Designing a minibinder against a Spiroplasma dUTP diphosphatase

The target was a dUTP diphosphatase from Spiroplasma, or possibly one domain of it. Enzymes of this kind hydrolyse dUTP, helping to keep uracil out of DNA.

Target sequence: MLKPEILHFLAQQQRRLDDFIYKKKNIKFDSTISNKKIIAFFVELGEFINEEKSFKFWSQKPSSERSVLLEEYIDGIHFIVSIGNEVGYNFLEYPAATFNKNLSIEIIYFNIIQSLASYILDKTVFNYQNLLRDFLTISQAFDFTEEEIIGAYNKKNKINFNRQEENY

The starting design was a helical minibinder of 78 residues: SKFKETIKLAIKIIDDNDMSKEERHEIVREIQELIKEMGASEKVKNIGKKMKKAVEEDDVFEFQTLAALLITKLKEEN

A model of the two together, with the target as the first chain:
Amino acid sequence: MLKPEILHFLAQQQRRLDDFIYKKKNIKFDSTISNKKIIAFFVELGEFINEEKSFKFWSQKPSSERSVLLEEYIDGIHFIVSIGNEVGYNFLEYPAATFNKNLSIEIIYFNIIQSLASYILDKTVFNYQNLLRDFLTISQAFDFTEEEIIGAYNKKNKINFNRQEENY
Amino acid sequence: SKFKETIKLAIKIIDDNDMSKEERHEIVREIQELIKEMGASEKVKNIGKKMKKAVEEDDVFEFQTLAALLITKLKEEN
Repeated sequence: MLKPEILHFLAQQQRRLDDFIYKKKNIKFDSTISNKKIIAFFVELGEFINEEKSFKFWSQKPSSERSVLLEEYIDGIHFIVSIGNEVGYNFLEYPAATFNKNLSIEIIYFNIIQSLASYILDKTVFNYQNLLRDFLTISQAFDFTEEEIIGAYNKKNKINFNRQEENY
Repeated sequence: SKFKETIKLAIKIIDDNDMSKEERHEIVREIQELIKEMGASEKVKNIGKKMKKAVEEDDVFEFQTLAALLITKLKEEN
């Protein structure tokens, strides 16, 4: 379970990266950028699902390796914390969630899709918190540790800074 | 409590990207003393040593990462 302080750390690092990108590319934040981040989050969720593979009832291929799943998950983390920063979410106030039980992976995905749809329709802190909770359930289902998430996040964050320095 | 104070200091490290090198040394000394006084594990003490090294190397990114790892380890052990 990701602790509020760790979510806060990720969000602070993401804010620094986002601010760097906005300044470097001379981007002014507006609702168009916000919508594009939501779309990007949806794409990254789909990429995780595509590597996880359980939806492929016609195939016996196993899920991709843990490291690949973690990388796709981290891509989603980048966007969801960026969205949280935009809506002014206070990650230190993220409620200590009781880990829920044995949700099937399909139910986890459906919950994320439903809370994402609710957030798109009404971009409140409450609806953001529900979306965050539902997406973070993936980390519990796959036992991704805080150390793994911080490590993978930092590795990707360095890559993202380097791409911006190279003007992409 | 020593635990709560250590968490508070770690959050301050995470939040303040503009802390001077001298201020970073001071906060690490404070954290290392709290870690010692609470009888923290060798893993926690090792994170404190790495934080000191990160300050000596002027690596603010690593310093803040280690502060987050300190919080994780402290909460796992309490």

The site was largely helical, with the target's K3, E5, H8, F9, Q12 and R16 in one stretch and E146, E147, I150, N154 and K158 in another. The binder faced it mainly with helices 1 and 4, and all substitutions were made in the binder. Binding was never measured; every structure and outcome here was computed.

The predicted effect of K to H at position 75 was a gain in affinity. On helix 4, K75 had lain against target K3 and formed a salt bridge with target E5, whereas histidine kept only the K3 contact. A shorter, mostly neutral side chain might sit more comfortably beside a lysine, but the contacts did not explain the gain. H75 was carried forward.

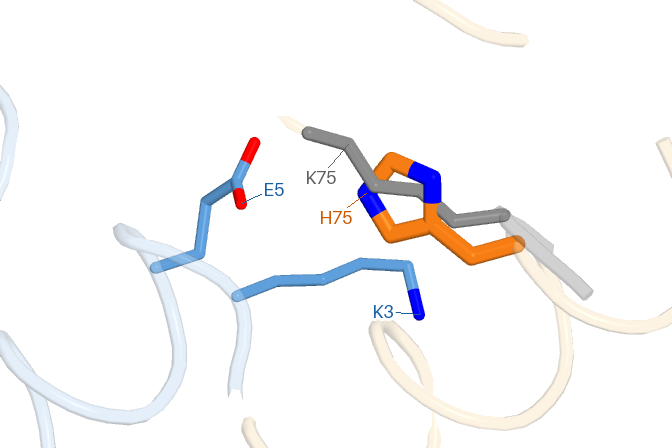
K to H at position 75 beside target K3 and E5, with the old side chain gray, the new one orange and target residues blue. Here and below, any dashes link polar atoms that lie close in one sampled model; a bond that most other predictions lack is treated as absent in the text.

The mutant with E to K at position 33 was expected to bind about as well as the best design so far. Neither residue made steady contact with the target from helix 2, which probably made the charge reversal harmless. It was not kept.

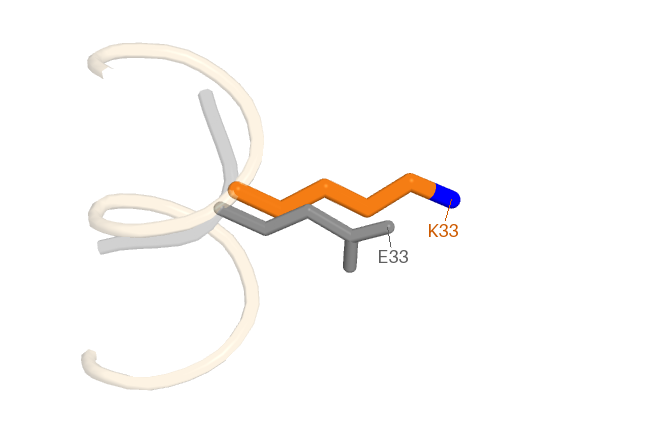
E to K at position 33, with no target residue close enough to draw.

With I to V at position 7, N to K at 17, I to T at 71 and K to R at 73, the binder was predicted to bind much less readily. V7 leaned on target E5, and positions 17 and 73 kept their partners, target R16 and E147. The smaller, polar T71 lost target I6, and binder D15 lost its backbone hydrogen bond to R16. Poorer hydrophobic packing may have contributed, though no substitution was isolated.

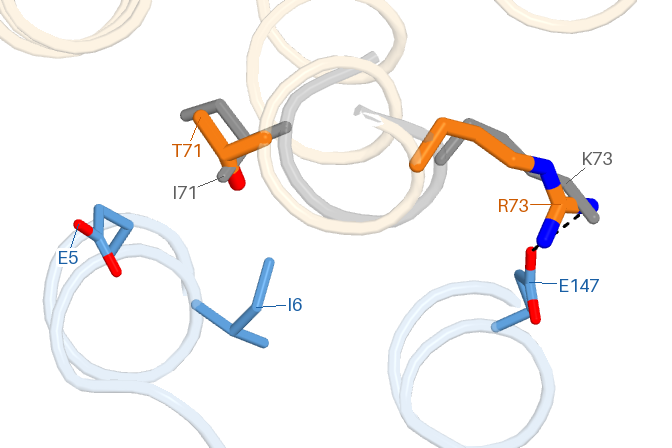
I to T at position 71 and K to R at 73, with target E5, I6 and E147.

Modelled against the target, I to F at position 11 gave a loss in affinity. On helix 1, isoleucine had rested on target E5, and the ring also reached H8 and L92. The extra contact brought no benefit, perhaps because a rigid aromatic group fitted awkwardly.

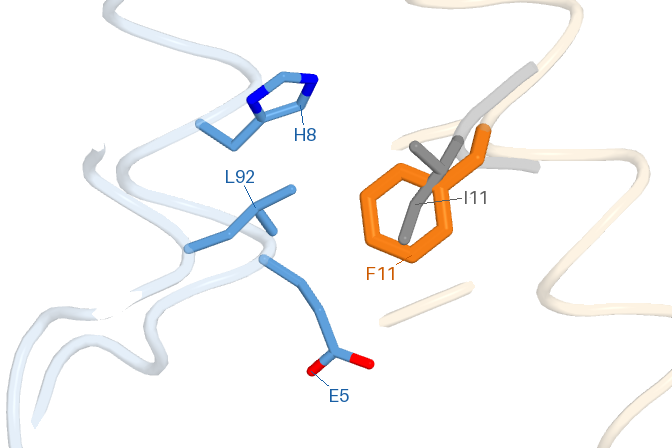
I to F at position 11, with target E5, H8 and L92.

With D to E at position 15, F to E at 61, Q to R at 64 and H to N at 75, predicted affinity fell sharply. No reliable placement of the binder emerged, so the new contacts were unknown. Q64 had hydrogen-bonded to target R16, and an arginine there might have been repelled, but any of the substitutions could have mattered.

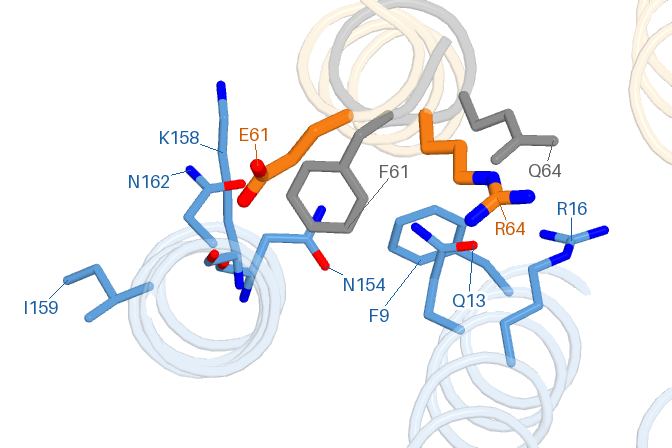
F to E at position 61 and Q to R at 64, laid onto the earlier pose near target Q13, R16, N154 and K158.

The forecast for I to M at position 7, I to V at 11, N to S at 17 and D to N at 59 was a large loss in affinity. M7 met target E5 and S17 hydrogen-bonded to target R16, but V11 only grazed the surface. Neutralizing loop residue D59 removed its salt bridge to target K158, and binder D15 lost its backbone bond to R16. The losses apparently outweighed the gains.

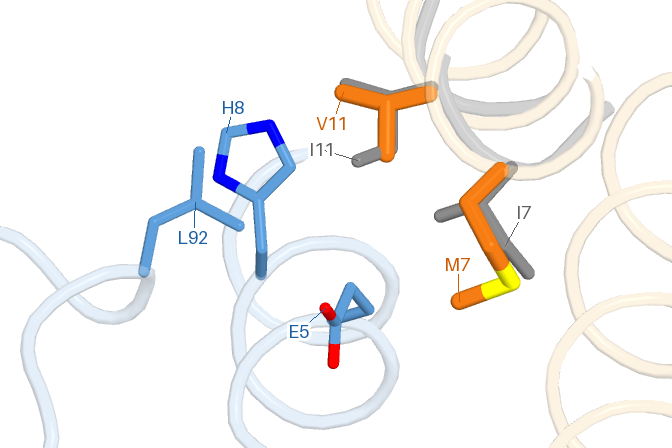
I to V at position 11 and I to M at 7, with target E5, H8 and L92.

The mutant with I to S at position 11, D to F at 16, D to S at 59 and A to V at 68 was expected to bind far less tightly. Its position on the target was uncertain. A68 had sat against target F9, where a branched side chain might crowd the helix, while serines replaced the residues that had met target E5 and K158. These possible causes could not be separated.

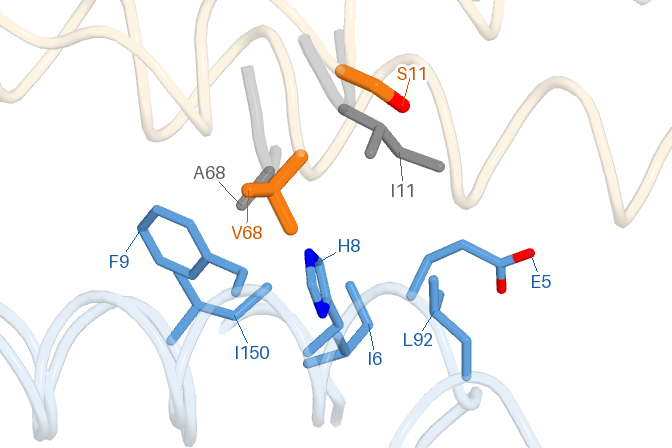
A to V at position 68 and I to S at 11, with target E5, I6, F9 and I150.

With I to L at position 71, the binder was predicted to bind less readily. Isoleucine had touched target E5 and I6, while leucine kept only E5, and binder F61 slipped off target K158. The two side chains are isomers, so shape probably mattered more than size.

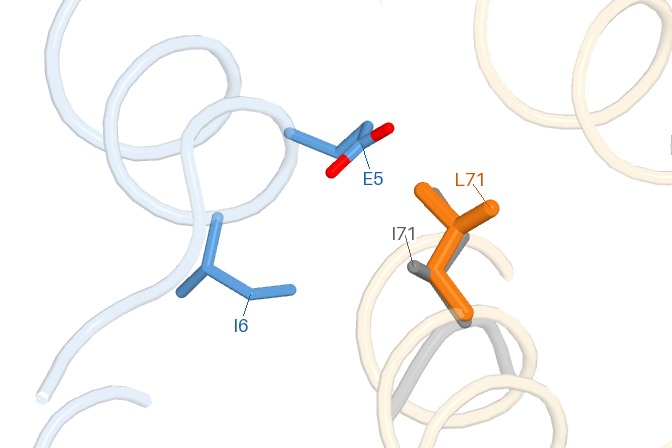
I to L at position 71, with target E5 and I6.

Modelled against the target, T to K at position 72 gave a large loss in affinity. Lysine traded the threonine's hydrogen bond to target E146 for a salt bridge with E147. Meanwhile binder L69, I71 and F61 lost target I150, I6 and K158, respectively. The charge suited this acidic patch, but the long side chain seemingly disturbed the surrounding packing.

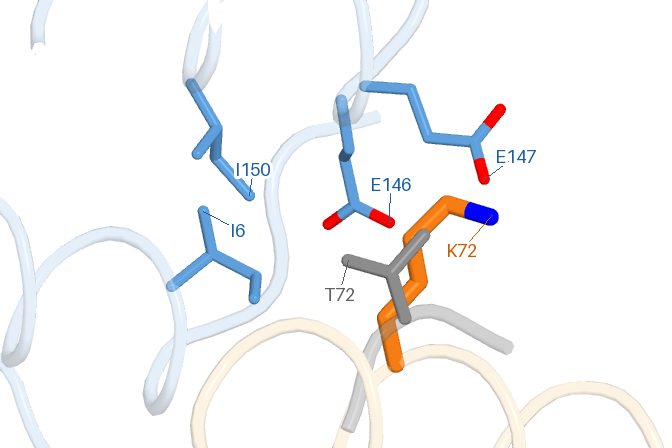
T to K at position 72, with target I6, E146, E147 and I150.

With I to L at position 35, F to Q at 61, T to A at 72 and E to D at 77, predicted affinity increased. Positions 35 and 77 had no steady target contact. Q61 only brushed the area around target K158, where phenylalanine had packed, and A72 gave up the hydrogen bond to target E146. However, binder A68 now reached target I150, and H75 hydrogen-bonded to E146. The small alanine may have let helix 4 settle closer, although it was not tested alone. All four substitutions were carried forward.

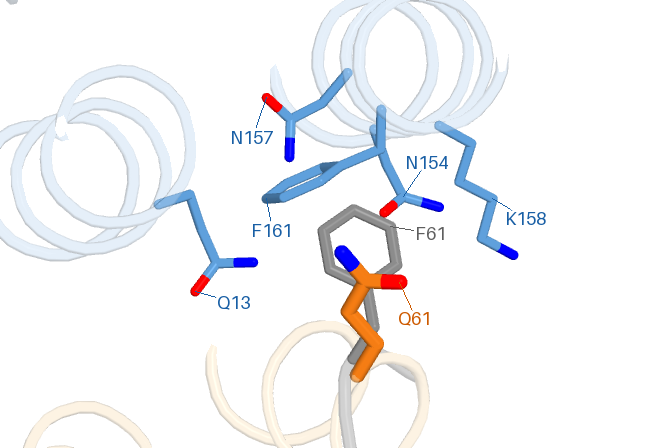
F to Q at position 61, with target Q13, N154, N157, K158 and F161.

The forecast for I to L at position 11 was no real difference in affinity. Isoleucine by now only skimmed target E5, H8 and L92, and leucine packed more firmly on E5 and L92. Either aliphatic shape seemed acceptable, and I11 stayed.

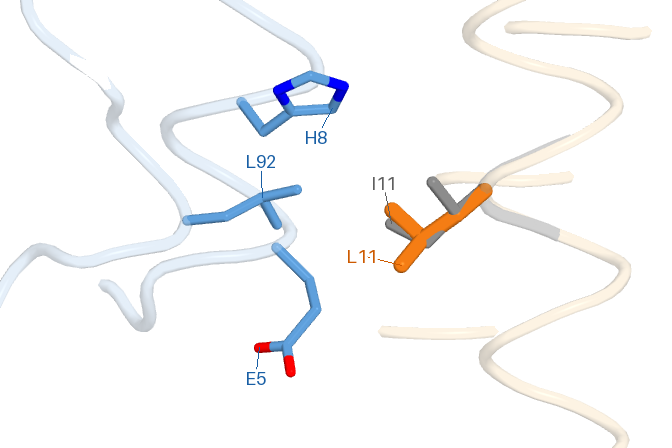
I to L at position 11, with target E5, H8 and L92.

The mutant with E to K at position 33, V to A at 55, Q to N at 64 and K to Q at 73 was expected to bind about as well as the best design so far. Positions 33 and 55 lay outside the interface. Target R16 lost its hydrogen bonds to position 64 and the binder's D15 backbone, and target E147 lost its salt bridge to position 73. These links appeared dispensable in this combination, which was not kept.

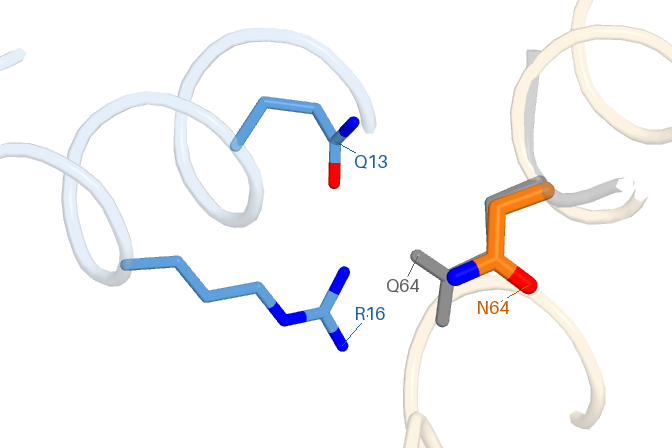
Q to N at position 64, with target Q13 and R16.

With D to G at position 15, the binder was predicted to bind much less readily. On helix 1, aspartate had hydrogen-bonded to target H8 and Q12, whereas glycine hardly reached H8. Binder I14, D15 and N17 also lost their hold on target R16. The carboxylate probably anchored this segment, and glycine's flexibility may have added to the cost.

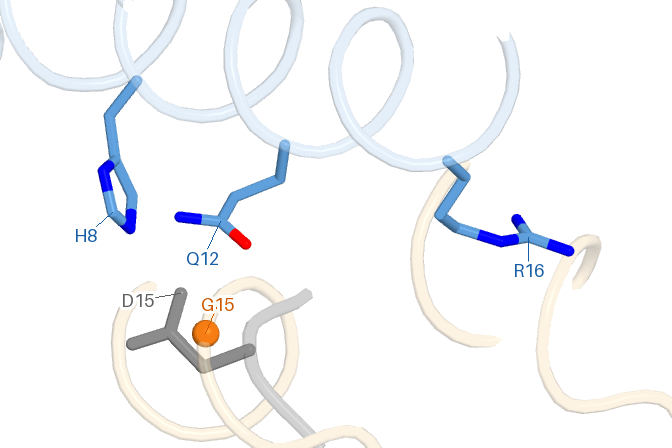
D to G at position 15, with target H8, Q12 and R16.

Modelled against the target, I to V at position 14, A to Q at 68, I to V at 71 and H to F at 75 gave a large loss in affinity. V14 lost target Q12, V71 exchanged target E5 for F9, and F75 could not keep the histidine's hydrogen bonds to E5 and E146. Q68 bonded to target Q13 and N154, but binder Q64, T65 and K73 lost their polar links. Added bulk at 68 may have displaced the helix.

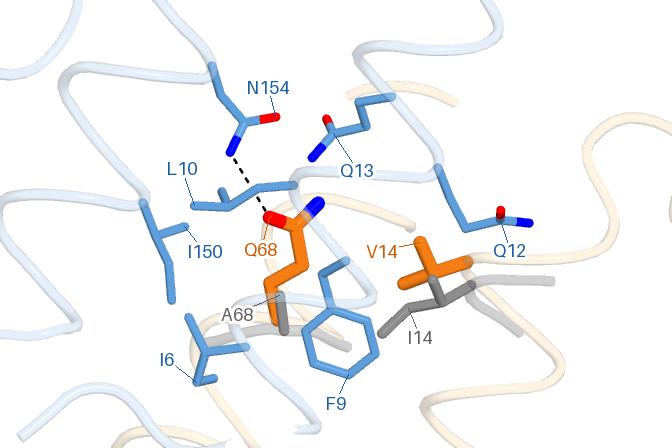
A to Q at position 68 and I to V at 14, with target F9, Q12, Q13, I150 and N154.

With D to I at position 15, predicted affinity fell steeply. Isoleucine could not hydrogen-bond to target H8 or Q12 and instead met L92 as the binder shifted. New bonds from binder I14 and N17 did not compensate. Together with glycine, this suggested that the position needed its hydrogen-bonding group, not just bulk.

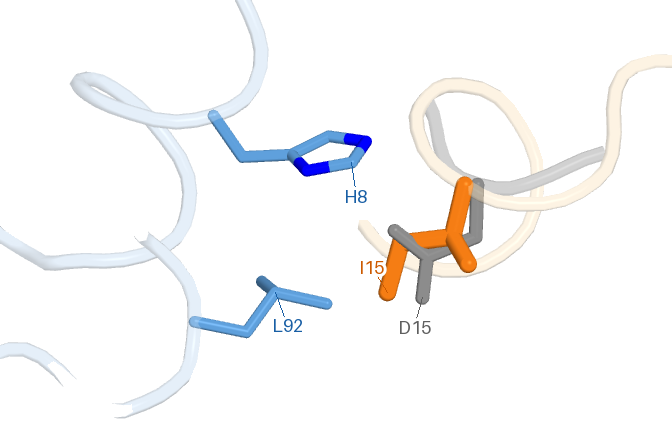
D to I at position 15, with target H8 and L92 and the old binder laid onto the new pose.

The forecast for I to L at position 7, I to A at 14, A to F at 72 and K to S at 73 was a large loss in affinity. The binder had no dependable pose. Alanine removed most of the side chain that had covered target F9 and Q12, and phenylalanine may have crowded the area around target E146, but neither explanation could be checked.

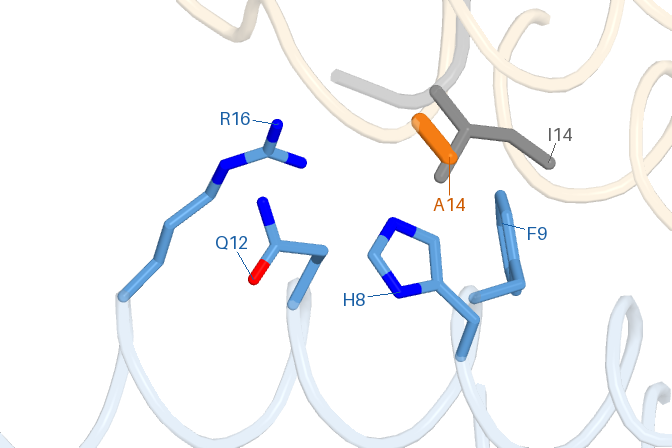
I to A at position 14, with target H8, F9, Q12 and R16.

The mutant with D to S at position 15, Q to L at 64, L to M at 69 and I to L at 71 was expected to bind far less tightly. M69 preserved the packing on target E147 and I150, but L71 lost target E5 and L64 could not bond to R16. Serine failed to keep the bonds to target H8 and Q12, perhaps being too short. This echoed the earlier losses at 15 without isolating the cause.

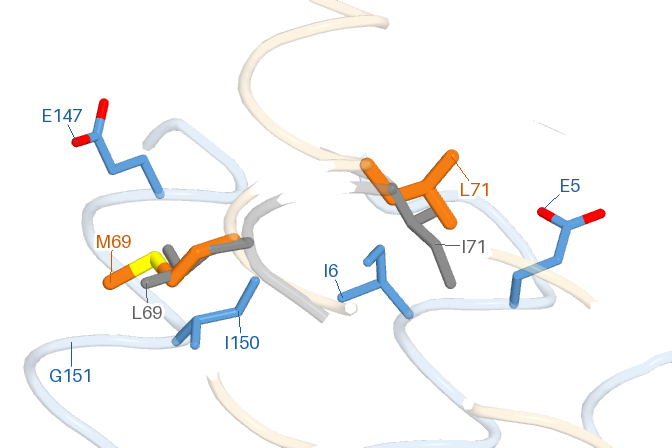
L to M at position 69 and I to L at 71, with target E5, I6, E147 and I150.

With I to Y at position 14, N to W at 17, Q to A at 64 and A to L at 72, the binder was predicted to bind much less readily. Y14 added hydrogen bonds to target R16 and the Q13 backbone, but W17 made only glancing contact with R16 and A64 lost its bond there. L72 pressed on target E146 and E147, while binder L69 lost E147 and H75 lost its bond to E5. Crowding was again a plausible cause.

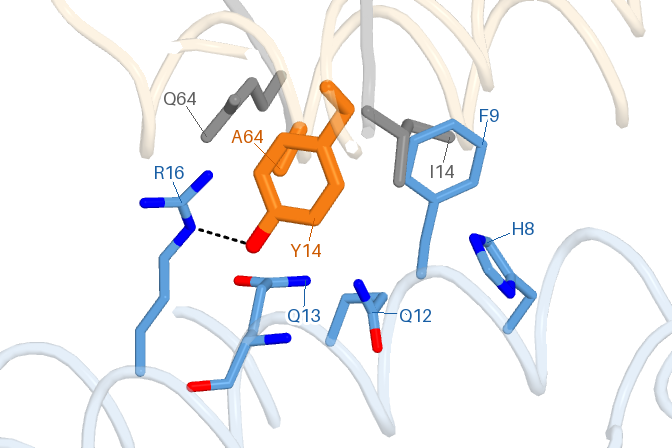
I to Y at position 14 and Q to A at 64, with target F9, Q12, Q13 and R16.

The best design overall carried L35, Q61, A72, H75 and D77. It was predicted to bind far better than the start, with a confidently modelled interface.

Final sequence: SKFKETIKLAIKIIDDNDMSKEERHEIVREIQELLKEMGASEKVKNIGKKMKKAVEEDDVQEFQTLAALLIAKLHEDN

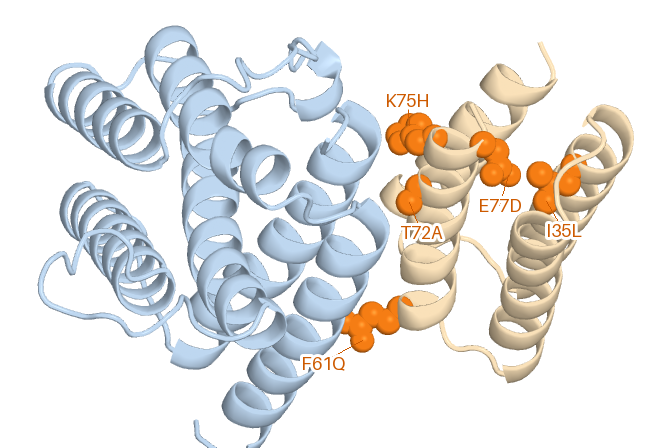
The final complex, with the target pale blue, the binder pale orange and side chains that differ from the start as orange spheres.

The predictions favored an aspartate at binder position 15, hydrogen-bonded to target H8 and Q12, and a histidine at 75, beside target K3, E5 and E146. Hydrophobic packing came from I71 on target I6, I14 and A68 on F9, and L69 on I150, while T65 bonded to target N154. Of these, only position 71 was tested alone, and it preferred isoleucine to leucine. Position 11 accepted either of those, and the polar links from 64 and 73 looked negotiable. The predictions argued against stripping the carboxylate from 15, placing an aromatic ring at 11, or adding bulk at 72 and, less certainly, at 68, even when doing so created a new salt bridge or hydrogen bond.